A lone tryptophan marks this binding site on a Paenibacillus diguanylate cyclase. It belongs to a largely helical surface where valines, leucines and an alanine lie among polar and charged residues. The binder is a 118-residue nanobody, numbered sequentially rather than by an antibody scheme.

Target sequence: MQSGTLIIDIDDFRSYNAAYGLQGGDLCLQWIGEVLTVVSEQHNALISRLRGGTFMLKLKNTTSQYSAKLAEEIRQHVLALQIQRESSGPSGVVTVSVGGAVQVPDENSNASELIEKASRALAQAKSEGKNRAIVV

Starting nanobody: QVQLVETGGGLVQPGGSLKLSCAASGSTISSDVVGWYRQAPGKQRELVATMLTGGGTLSEDSVKGRFTISRDNAKNTVYLQMNSLKPEDTAVYYCNAVELGPDGNNYWGQGTQVTVSS

Predicted complex (target, then binder):
């Protein structure tokens, strides 16, 4: 059994806040946070908000394949909200990028190594064009 | 391809109820994310309620406790039960279905007018 972490980040959230103000940004965060709460309950994951437009899900019992499917499910559910944004960004709606990683929980590896791997996967997802999920 | 047709809109007094229906044809939407959106004159279209795959539902704060999204997969239909209607709920209501997947399709209905006025 592996544990996993997914890091979810709203694409171009700074520009969204600039266009829609702090109230608009807070409503966007609320919708996305609620989606993540529902999905986390369905998958027995622990959700937390890191900062700004960034969330994290922790999975106690997972596989690389299961975590990758969940990451893609999250991305697609956010896309399916169809939250309109100005023409910044490729889709005309709010999207997220997701980075994830898994590891064996009984190793000497620690939680910070898992988070670092997920953060690098997220950076890769963003560099490849955003609105995508990468799990390593 | 999926076509979505909304029905059930109309004129209703404050405090009244309406039930909107969104019938899908062409293909099943049973595995899709479905939602109801509304657009009042001069405002952006906004999400009102959605049902995720797996059945979890979300709704905006101003309609929580008053509006309920549901679906009947045997009829390939999505509903919005709207209770305790207020003038602020006046808008065109649109049904949406989104097929998940890398090439998933996004379908919108034509909309149905809901007017809450004394």
């Amino acid at each position: 059994m592996q544990s996993g972490t997914l890091i979810i980040d709203i694409d171009d959230f700074r520009s969204y806040n600039a266009a829609y103000g702090l109230q608009g940004g807070d409503l966007c965060l609320q919708w996305i946070g609620e989606v993540l709460t529902v999905v986390s309950e369905q998958h027995n994951a622990l959700i937390s908000r890191l900062r700004g437009g960034t969330f994290m899900l922790k999975l106690k019992n997972t596989t690389s394949q299961y975590s990758a499917k969940l990451a893609e499910e999250i991305r697609q559910h956010v896309l399916a909200l169809q939250i309109q944004r100005e023409s910044s960004g490729p889709s005309g709606v709010v999207t997220v990028s997701v980075g994830g990683a898994v590891q064996v929980p009984d190793e000497n590896s620690n939680a910070s190594e898992l988070i670092e791997k997920a953060s690098r996967a997220l950076a890769q997802a963003k560099s490849e064009g955003k609105n995508r999920a990468i799990v390593v | 391809q999926v076509q979505l047709v909304e029905t059930g809109g109309g004129l209703v007094q404050p405090g009244g109820s309406l039930k909107l229906s969104c019938a899908a044809s062409g293909s099943t939407i049973s595995s899709d994310v479905v939602g109801w959106y509304r657009q009042a004159p001069g405002k952006q279209r906004e999400l009102v309620a959605t049902m995720l795959t797996g059945g979890g539902t979300l709704s905006e704060d101003s309609v929580k406790g008053r509006f309920t999204i549901s679906r009947d997969n045997a009829k390939n239909t999505v509903y919005l039960q709207m209770n305790s209607l207020k003038p602020e709920d006046t808008a065109v209501y649109y049904c949406n279905a989104v097929e998940l997947g890398p090439d998933g399709n996004n379908y919108w209905g034509q909309g149905t007018q809901v007017t809450v006025s004394s």

All structures and binding changes here are computed, not measured.

Initially, the nanobody's CDR2 loop lies against target W31, V35, V38 and H77, while CDR3 meets target Q76, A80 and Q82. Each candidate is made from, and compared with, the best design so far, called the template.

## Candidate 1: G104V

Per the model, G104V probably enhances recognition of the target. The CDR3 glycine has no stable contact, whereas valine rests against target L79. Covering this leucine with a small hydrophobic side chain plausibly explains the gain. G104V joins the template.

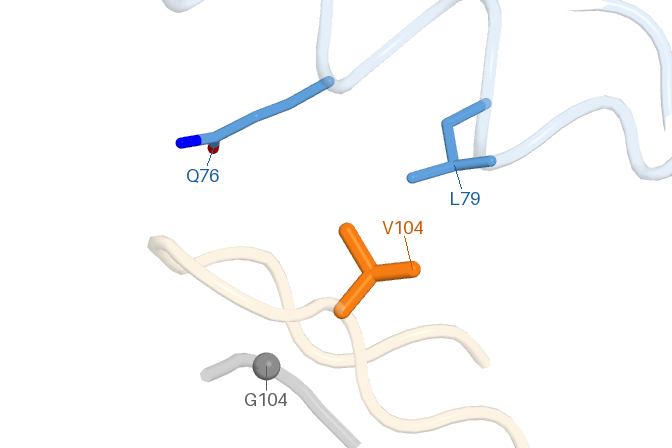
G104V near target Q76 and L79, with the old side chain gray, the new one orange and target residues blue. Dashes in these pictures mark polar contacts in a single prediction; the text goes by what most predictions agree on, which may be fewer bonds.

## Candidate 2: L58Y

In silico, the L58Y variant's affinity declines sharply relative to the template. In CDR2, L58 nestles against target W31, E34, V35 and V38. With tyrosine, no reliable binding arrangement emerges, perhaps because the larger, rigid ring cannot fit against this helix. Leucine stays.

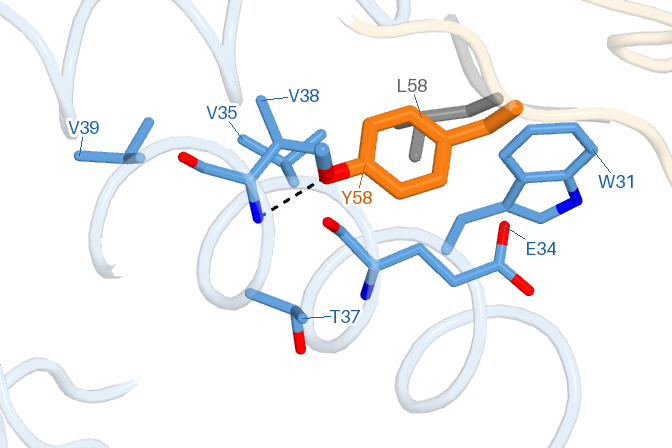
L58Y beside target W31, E34, V35 and V38.

## Candidate 3: L58K

L58K seems to hurt predicted binding severely. Lysine could in principle pair with target E34, but the variant cannot be placed with confidence. Together with the tyrosine result, this suggests that the target's tryptophan and valines prefer a compact, nonpolar partner here. The template is unchanged.

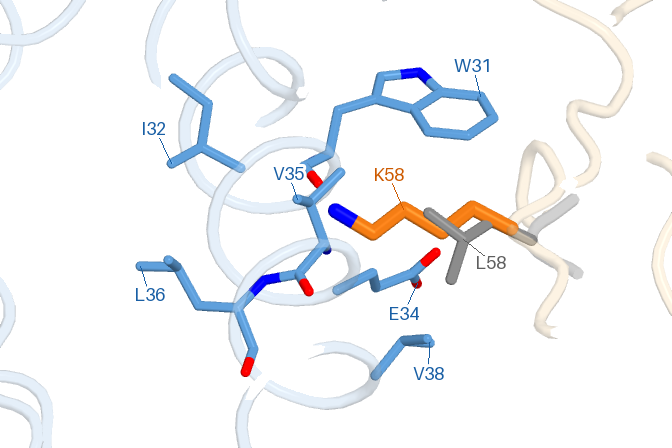
L58K laid onto the template's pose, near target W31, E34, V35 and V38.

## Candidate 4: V33I/L100F

As a variant of the template, V33I/L100F is predicted to be a much weaker binder. In the template, V33 of CDR1 touches target A80, and L100 of CDR3 touches target Q76. Both substitutions add bulk, and the variant's placement becomes uncertain. Crowding is possible at either position, and neither substitution is kept.

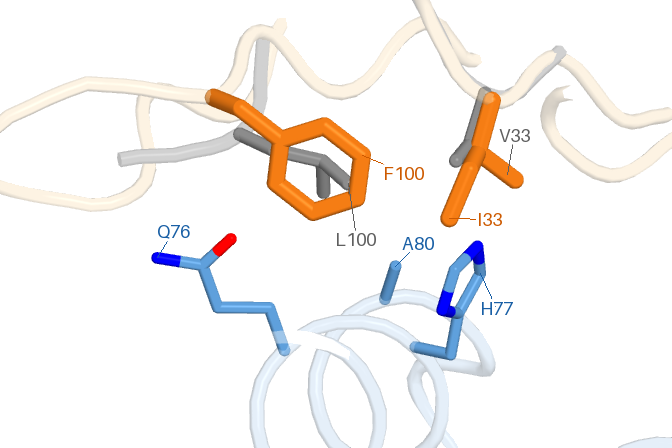
V33I/L100F with target Q76, H77 and A80.

## Candidate 5: T53Q/P102L

The computed reading of T53Q/P102L is a probable loss in affinity. In CDR2, glutamine keeps threonine's packing and backbone hydrogen bond with target H77 and adds a backbone bond to target Q42, but loses the side-chain bond to the histidine. In CDR3, leucine gives up proline's backbone hydrogen bond to target R75. Either loss could matter, and the pair is dropped.

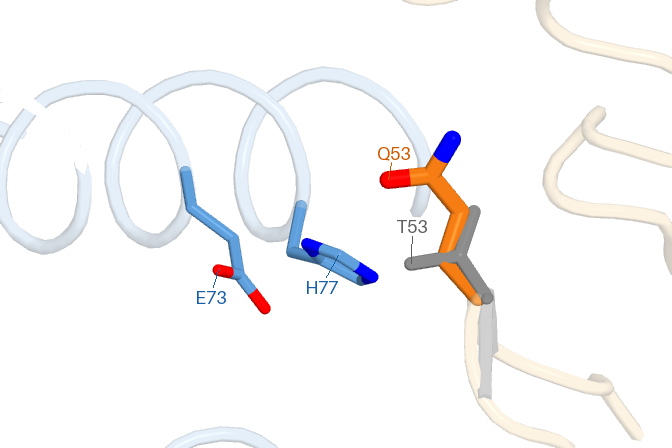
T53Q near target E73 and H77.

## Candidate 6: G101K

With G101K, the nanobody is expected to be a far poorer binder than the template. The backbone of this CDR3 glycine hydrogen-bonds to target Q76, while lysine makes no lasting contact. Glycine allows backbone angles that other residues resist, and the loop may need them to present this bond. Glycine is retained.

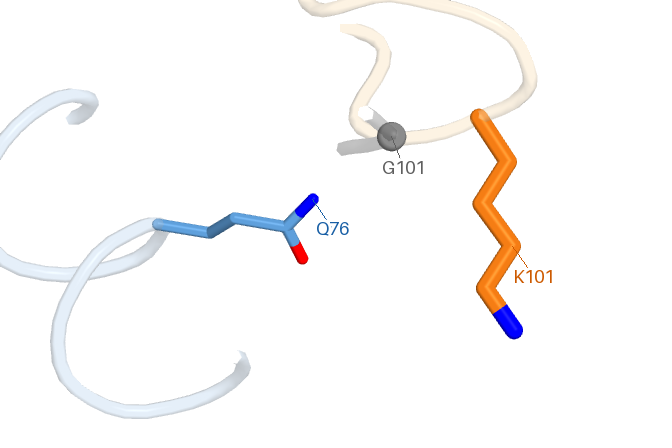
G101K beside target Q76.

## Candidate 7: L100Y/N106Y

Per the model, L100Y/N106Y probably impairs recognition of the target. Where binder L100 simply leans on target Q76, tyrosine also reaches target A80 and hydrogen-bonds to Q76 and H77. Binder Y106 firms up asparagine's faint contact with target Q82 and bonds to the backbone of target L79. Binder N96 gains a bond to target Q82 as well.

However, binder T53 loses its hydrogen bonds to target H77, and binder Y37 its packing against target Q82. The new CDR3 contacts may come at the expense of more valuable ones. The template stands.

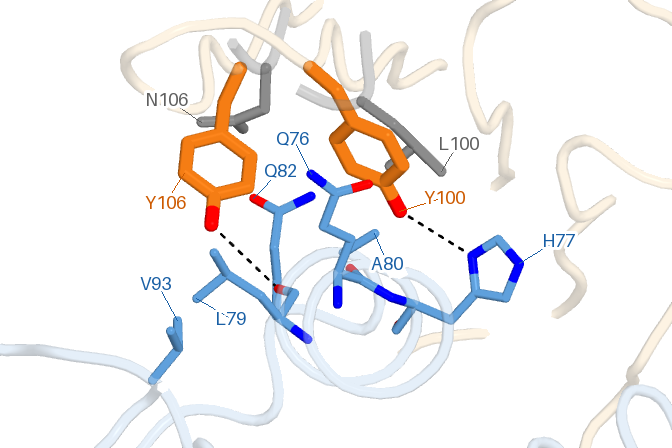
L100Y/N106Y among target Q76, H77, L79, A80 and Q82.

## Candidate 8: T53V/L100P

In silico, the T53V/L100P variant's affinity falls far below the template's. Valine resembles threonine but lacks the hydroxyl for bonding to target H77. Proline replaces the leucine lying against target Q76 and constrains the backbone. No dependable complex is predicted, so both remain possible causes. Neither is adopted.

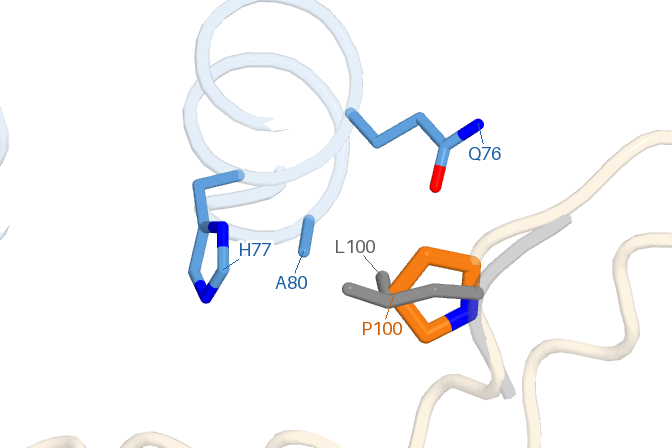
L100P laid onto the template's pose, near target Q76, H77 and A80.

## Candidate 9: L52Y/T53V

L52Y/T53V seems to hurt modelled binding greatly. Binder L52 sits against target V38 and H77, where tyrosine may be too large, and valine again removes the neighboring hydroxyl. The variant has no convincing placement and is discarded. Sharing T53V with candidate 8 makes that substitution suspect, but neither candidate isolates it.

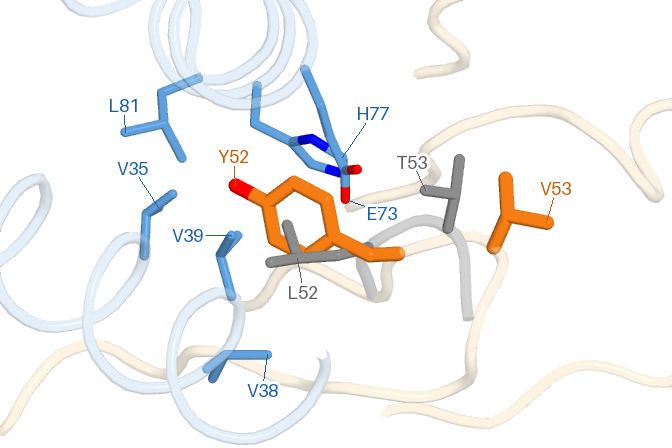
L52Y/T53V laid onto the template's pose, near target V35, V38 and H77.

## Candidate 10: V98A/V104A

As a variant of the template, V98A/V104A is computed to be a much weaker binder. Both CDR3 side chains shrink: A98 still meets target A80, but A104 no longer reaches target L79. The latter loss is a plausible cause given candidate 1, although the two effects are not separated here. The pair is rejected.

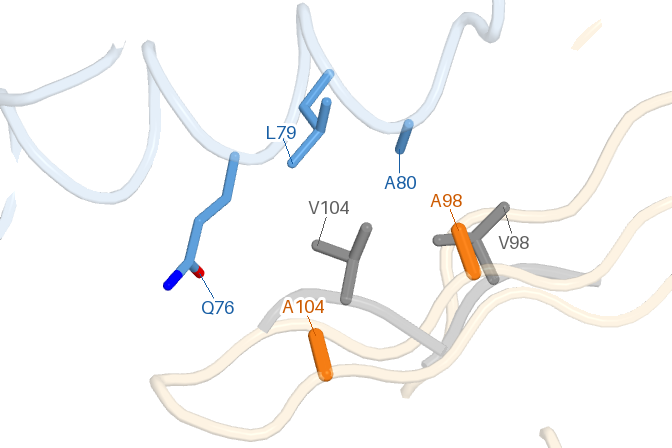
V98A/V104A with target Q76, L79 and A80.

## Candidate 11: L100R

The prediction for L100R is a probable large loss in affinity. A long, charged side chain replaces the leucine against target Q76, leaving no trustworthy binding geometry. Arginine is costly to strip of water, which may make it unsuitable here. The template keeps leucine.

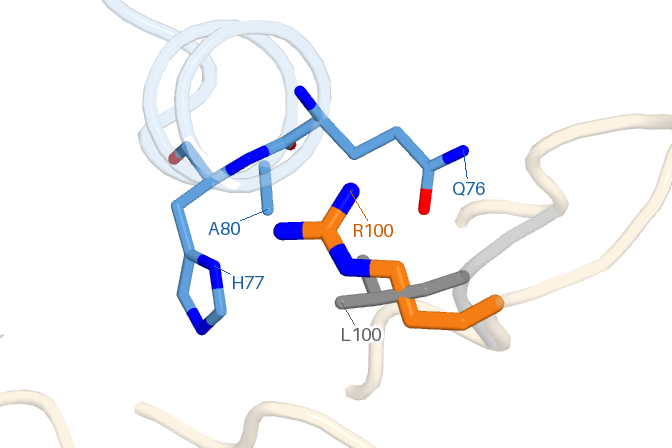
L100R laid onto the template's pose, beside target Q76, H77 and A80.

## Candidate 12: T50F/N105E

With T50F/N105E, the nanobody is expected to be a better binder than the template. In CDR2, threonine only grazes target W31 and L81, whereas phenylalanine packs against both. Position 105 in CDR3 has no persistent contact before or after, and binder Y37 loses its packing against target Q82. Better hydrophobic filling is the likeliest explanation, though a contribution from the new charge cannot be excluded. Both substitutions enter the template.

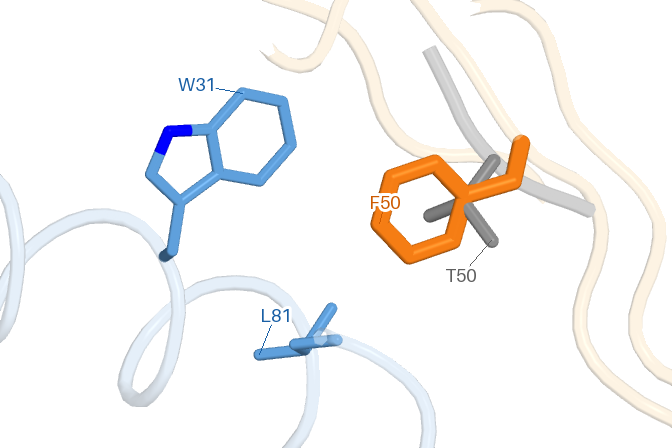
T50F beside target W31 and L81.

## Candidate 13: G56A/V98A

Per the model, G56A/V98A probably enhances recognition of the target. In CDR2, glycine only brushes target V38 and Q42, while alanine sets a methyl group against that valine. Meanwhile, position 98 nearly loses touch with target A80.

The framework gains packing, with binder Y37 against target L81 and Q82 and binder Q44 against target Y20. Binder V33 leaves target A80, and T53 loses its backbone bond to target H77. This suggests a small resettling of the interface, attributable to neither substitution alone. Both are carried forward.

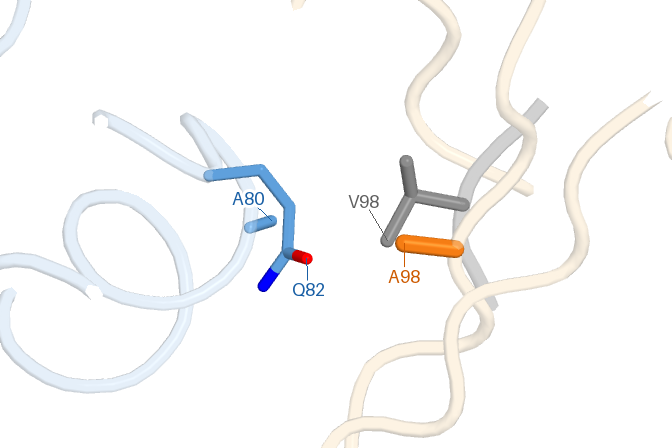
V98A near target A80 and Q82.

## Candidate 14: D32Y/G54Y

In silico, the D32Y/G54Y variant's affinity is on par with the template's. Position 32 in CDR1 makes no stable contact either way. Unlike glycine, Y54 in CDR2 lies against target V39 and Q42 and hydrogen-bonds to target H43 and E73. Binder T53, however, stops packing against target H77, which may offset the additions. Neither substitution is kept.

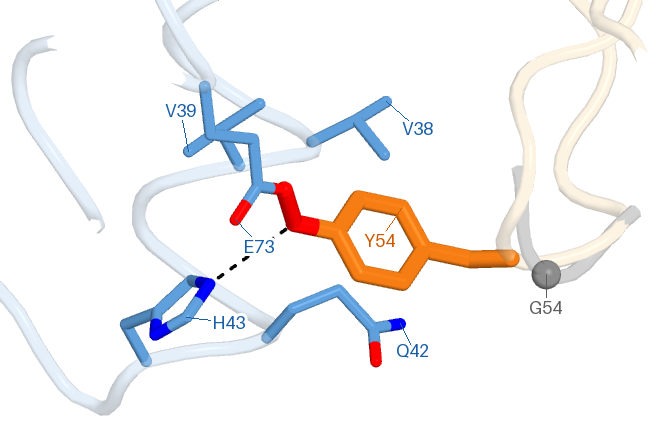
G54Y among target V39, Q42, H43 and E73.

## Candidate 15: L100N/G101E

L100N/G101E seems to hurt predicted binding badly. Leucine's packing against target Q76 and H77 and glycine's backbone bond to Q76 give way to glancing contacts with that glutamine. Binder V104 loses target A80, although V33 regains it. The polar replacements appear to loosen CDR3 from the helix, and the template is unchanged.

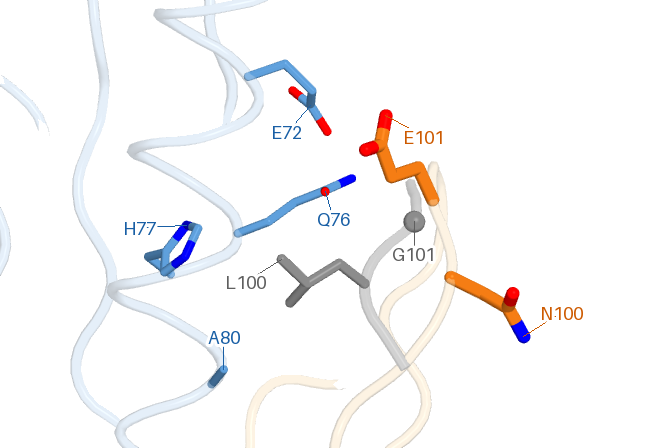
L100N/G101E with target E72, Q76, H77 and A80.

## Candidate 16: F50K/S59A

The computed reading of F50K/S59A is probably no real difference in affinity. Binder F50 now lies against target A80 and L81. Lysine preserves the leucine contact and hydrogen-bonds to the alanine's backbone, so its hydrocarbon stem and amino tip may together stand in for the ring. Binder position 59 only skims target W31 and E34 in either form. The template stands.

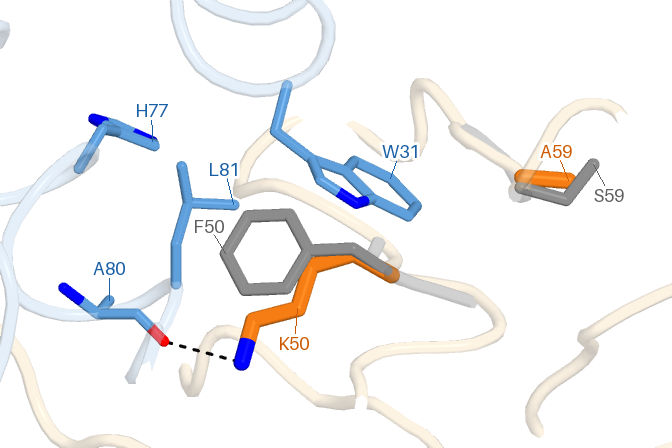
F50K/S59A near target W31, H77, A80 and L81.

## Candidate 17: F50W/L52F

With F50W/L52F, the nanobody is expected to bind about as well as the template. Tryptophan retains target A80 and L81, adds V35 and H77, and hydrogen-bonds to the A80 backbone. Binder F52 keeps leucine's contacts with target V35, V38 and H77. Binder T53 loses its bond and packing with that histidine, possibly cancelling any benefit. The pair is not adopted.

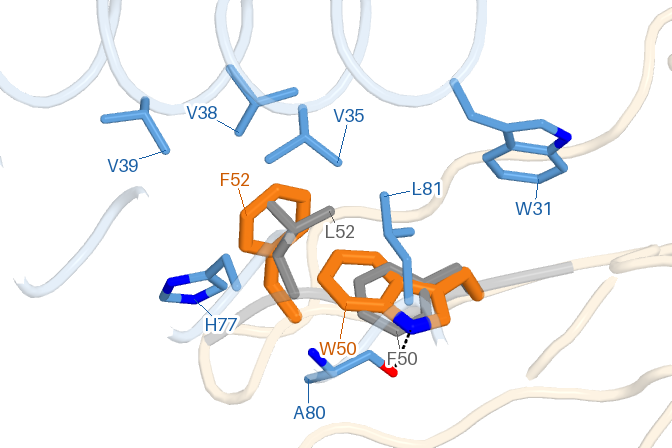
F50W/L52F among target V35, V38, H77, A80 and L81.

## The resulting design

The best design is candidate 13, carrying T50F/G56A/V98A/G104V/N105E. It is predicted to bind far better than the starting nanobody, and its interface is modelled with confidence.

Final sequence: QVQLVETGGGLVQPGGSLKLSCAASGSTISSDVVGWYRQAPGKQRELVAFMLTGGATLSEDSVKGRFTISRDNAKNTVYLQMNSLKPEDTAVYYCNAAELGPDVENYWGQGTQVTVSS

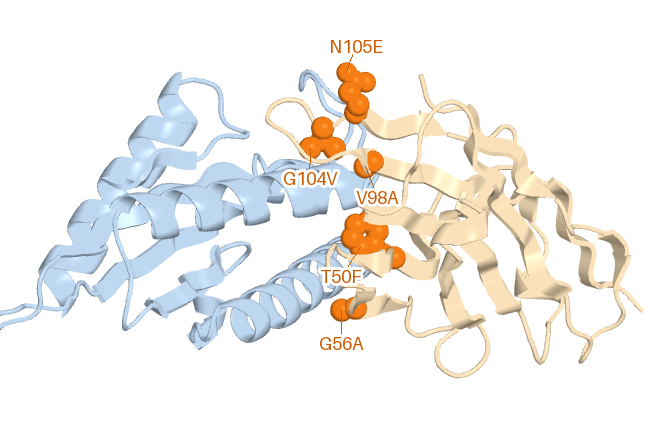
The final complex, with the target pale blue, the binder pale orange and side chains that differ from the start as orange spheres.

The predictions favor closely fitted hydrophobic side chains across the target's helices. Binder L58 covers target W31 and V35, binder L52 bridges target V38 and H77, and binder V104 covers target L79, the only gain traced to a single substitution. Alanine at binder position 56 and a side chain long enough to reach target L81 from position 50 also appear suitable. Phenylalanine, lysine and tryptophan serve comparably at 50 in the combinations tried.

Around these, the favored design keeps binder T53's hydroxyl against target H77, and L100, G101 and P102 along target R75 to H77, where the glycine and proline supply backbone hydrogen bonds. The framework also takes part, though it is never varied: Y37, L47 and W108 cover target W31, L81 and Q82 between them, and K64 forms a salt bridge with target E34.

The predictions disfavor tyrosine or lysine at binder position 58, arginine at 100 and lysine at 101. Every candidate replacing binder T53 or L100 fares worse, although most carry a second substitution. Added contacts appear to offer little when they displace existing ones, particularly those at target H77.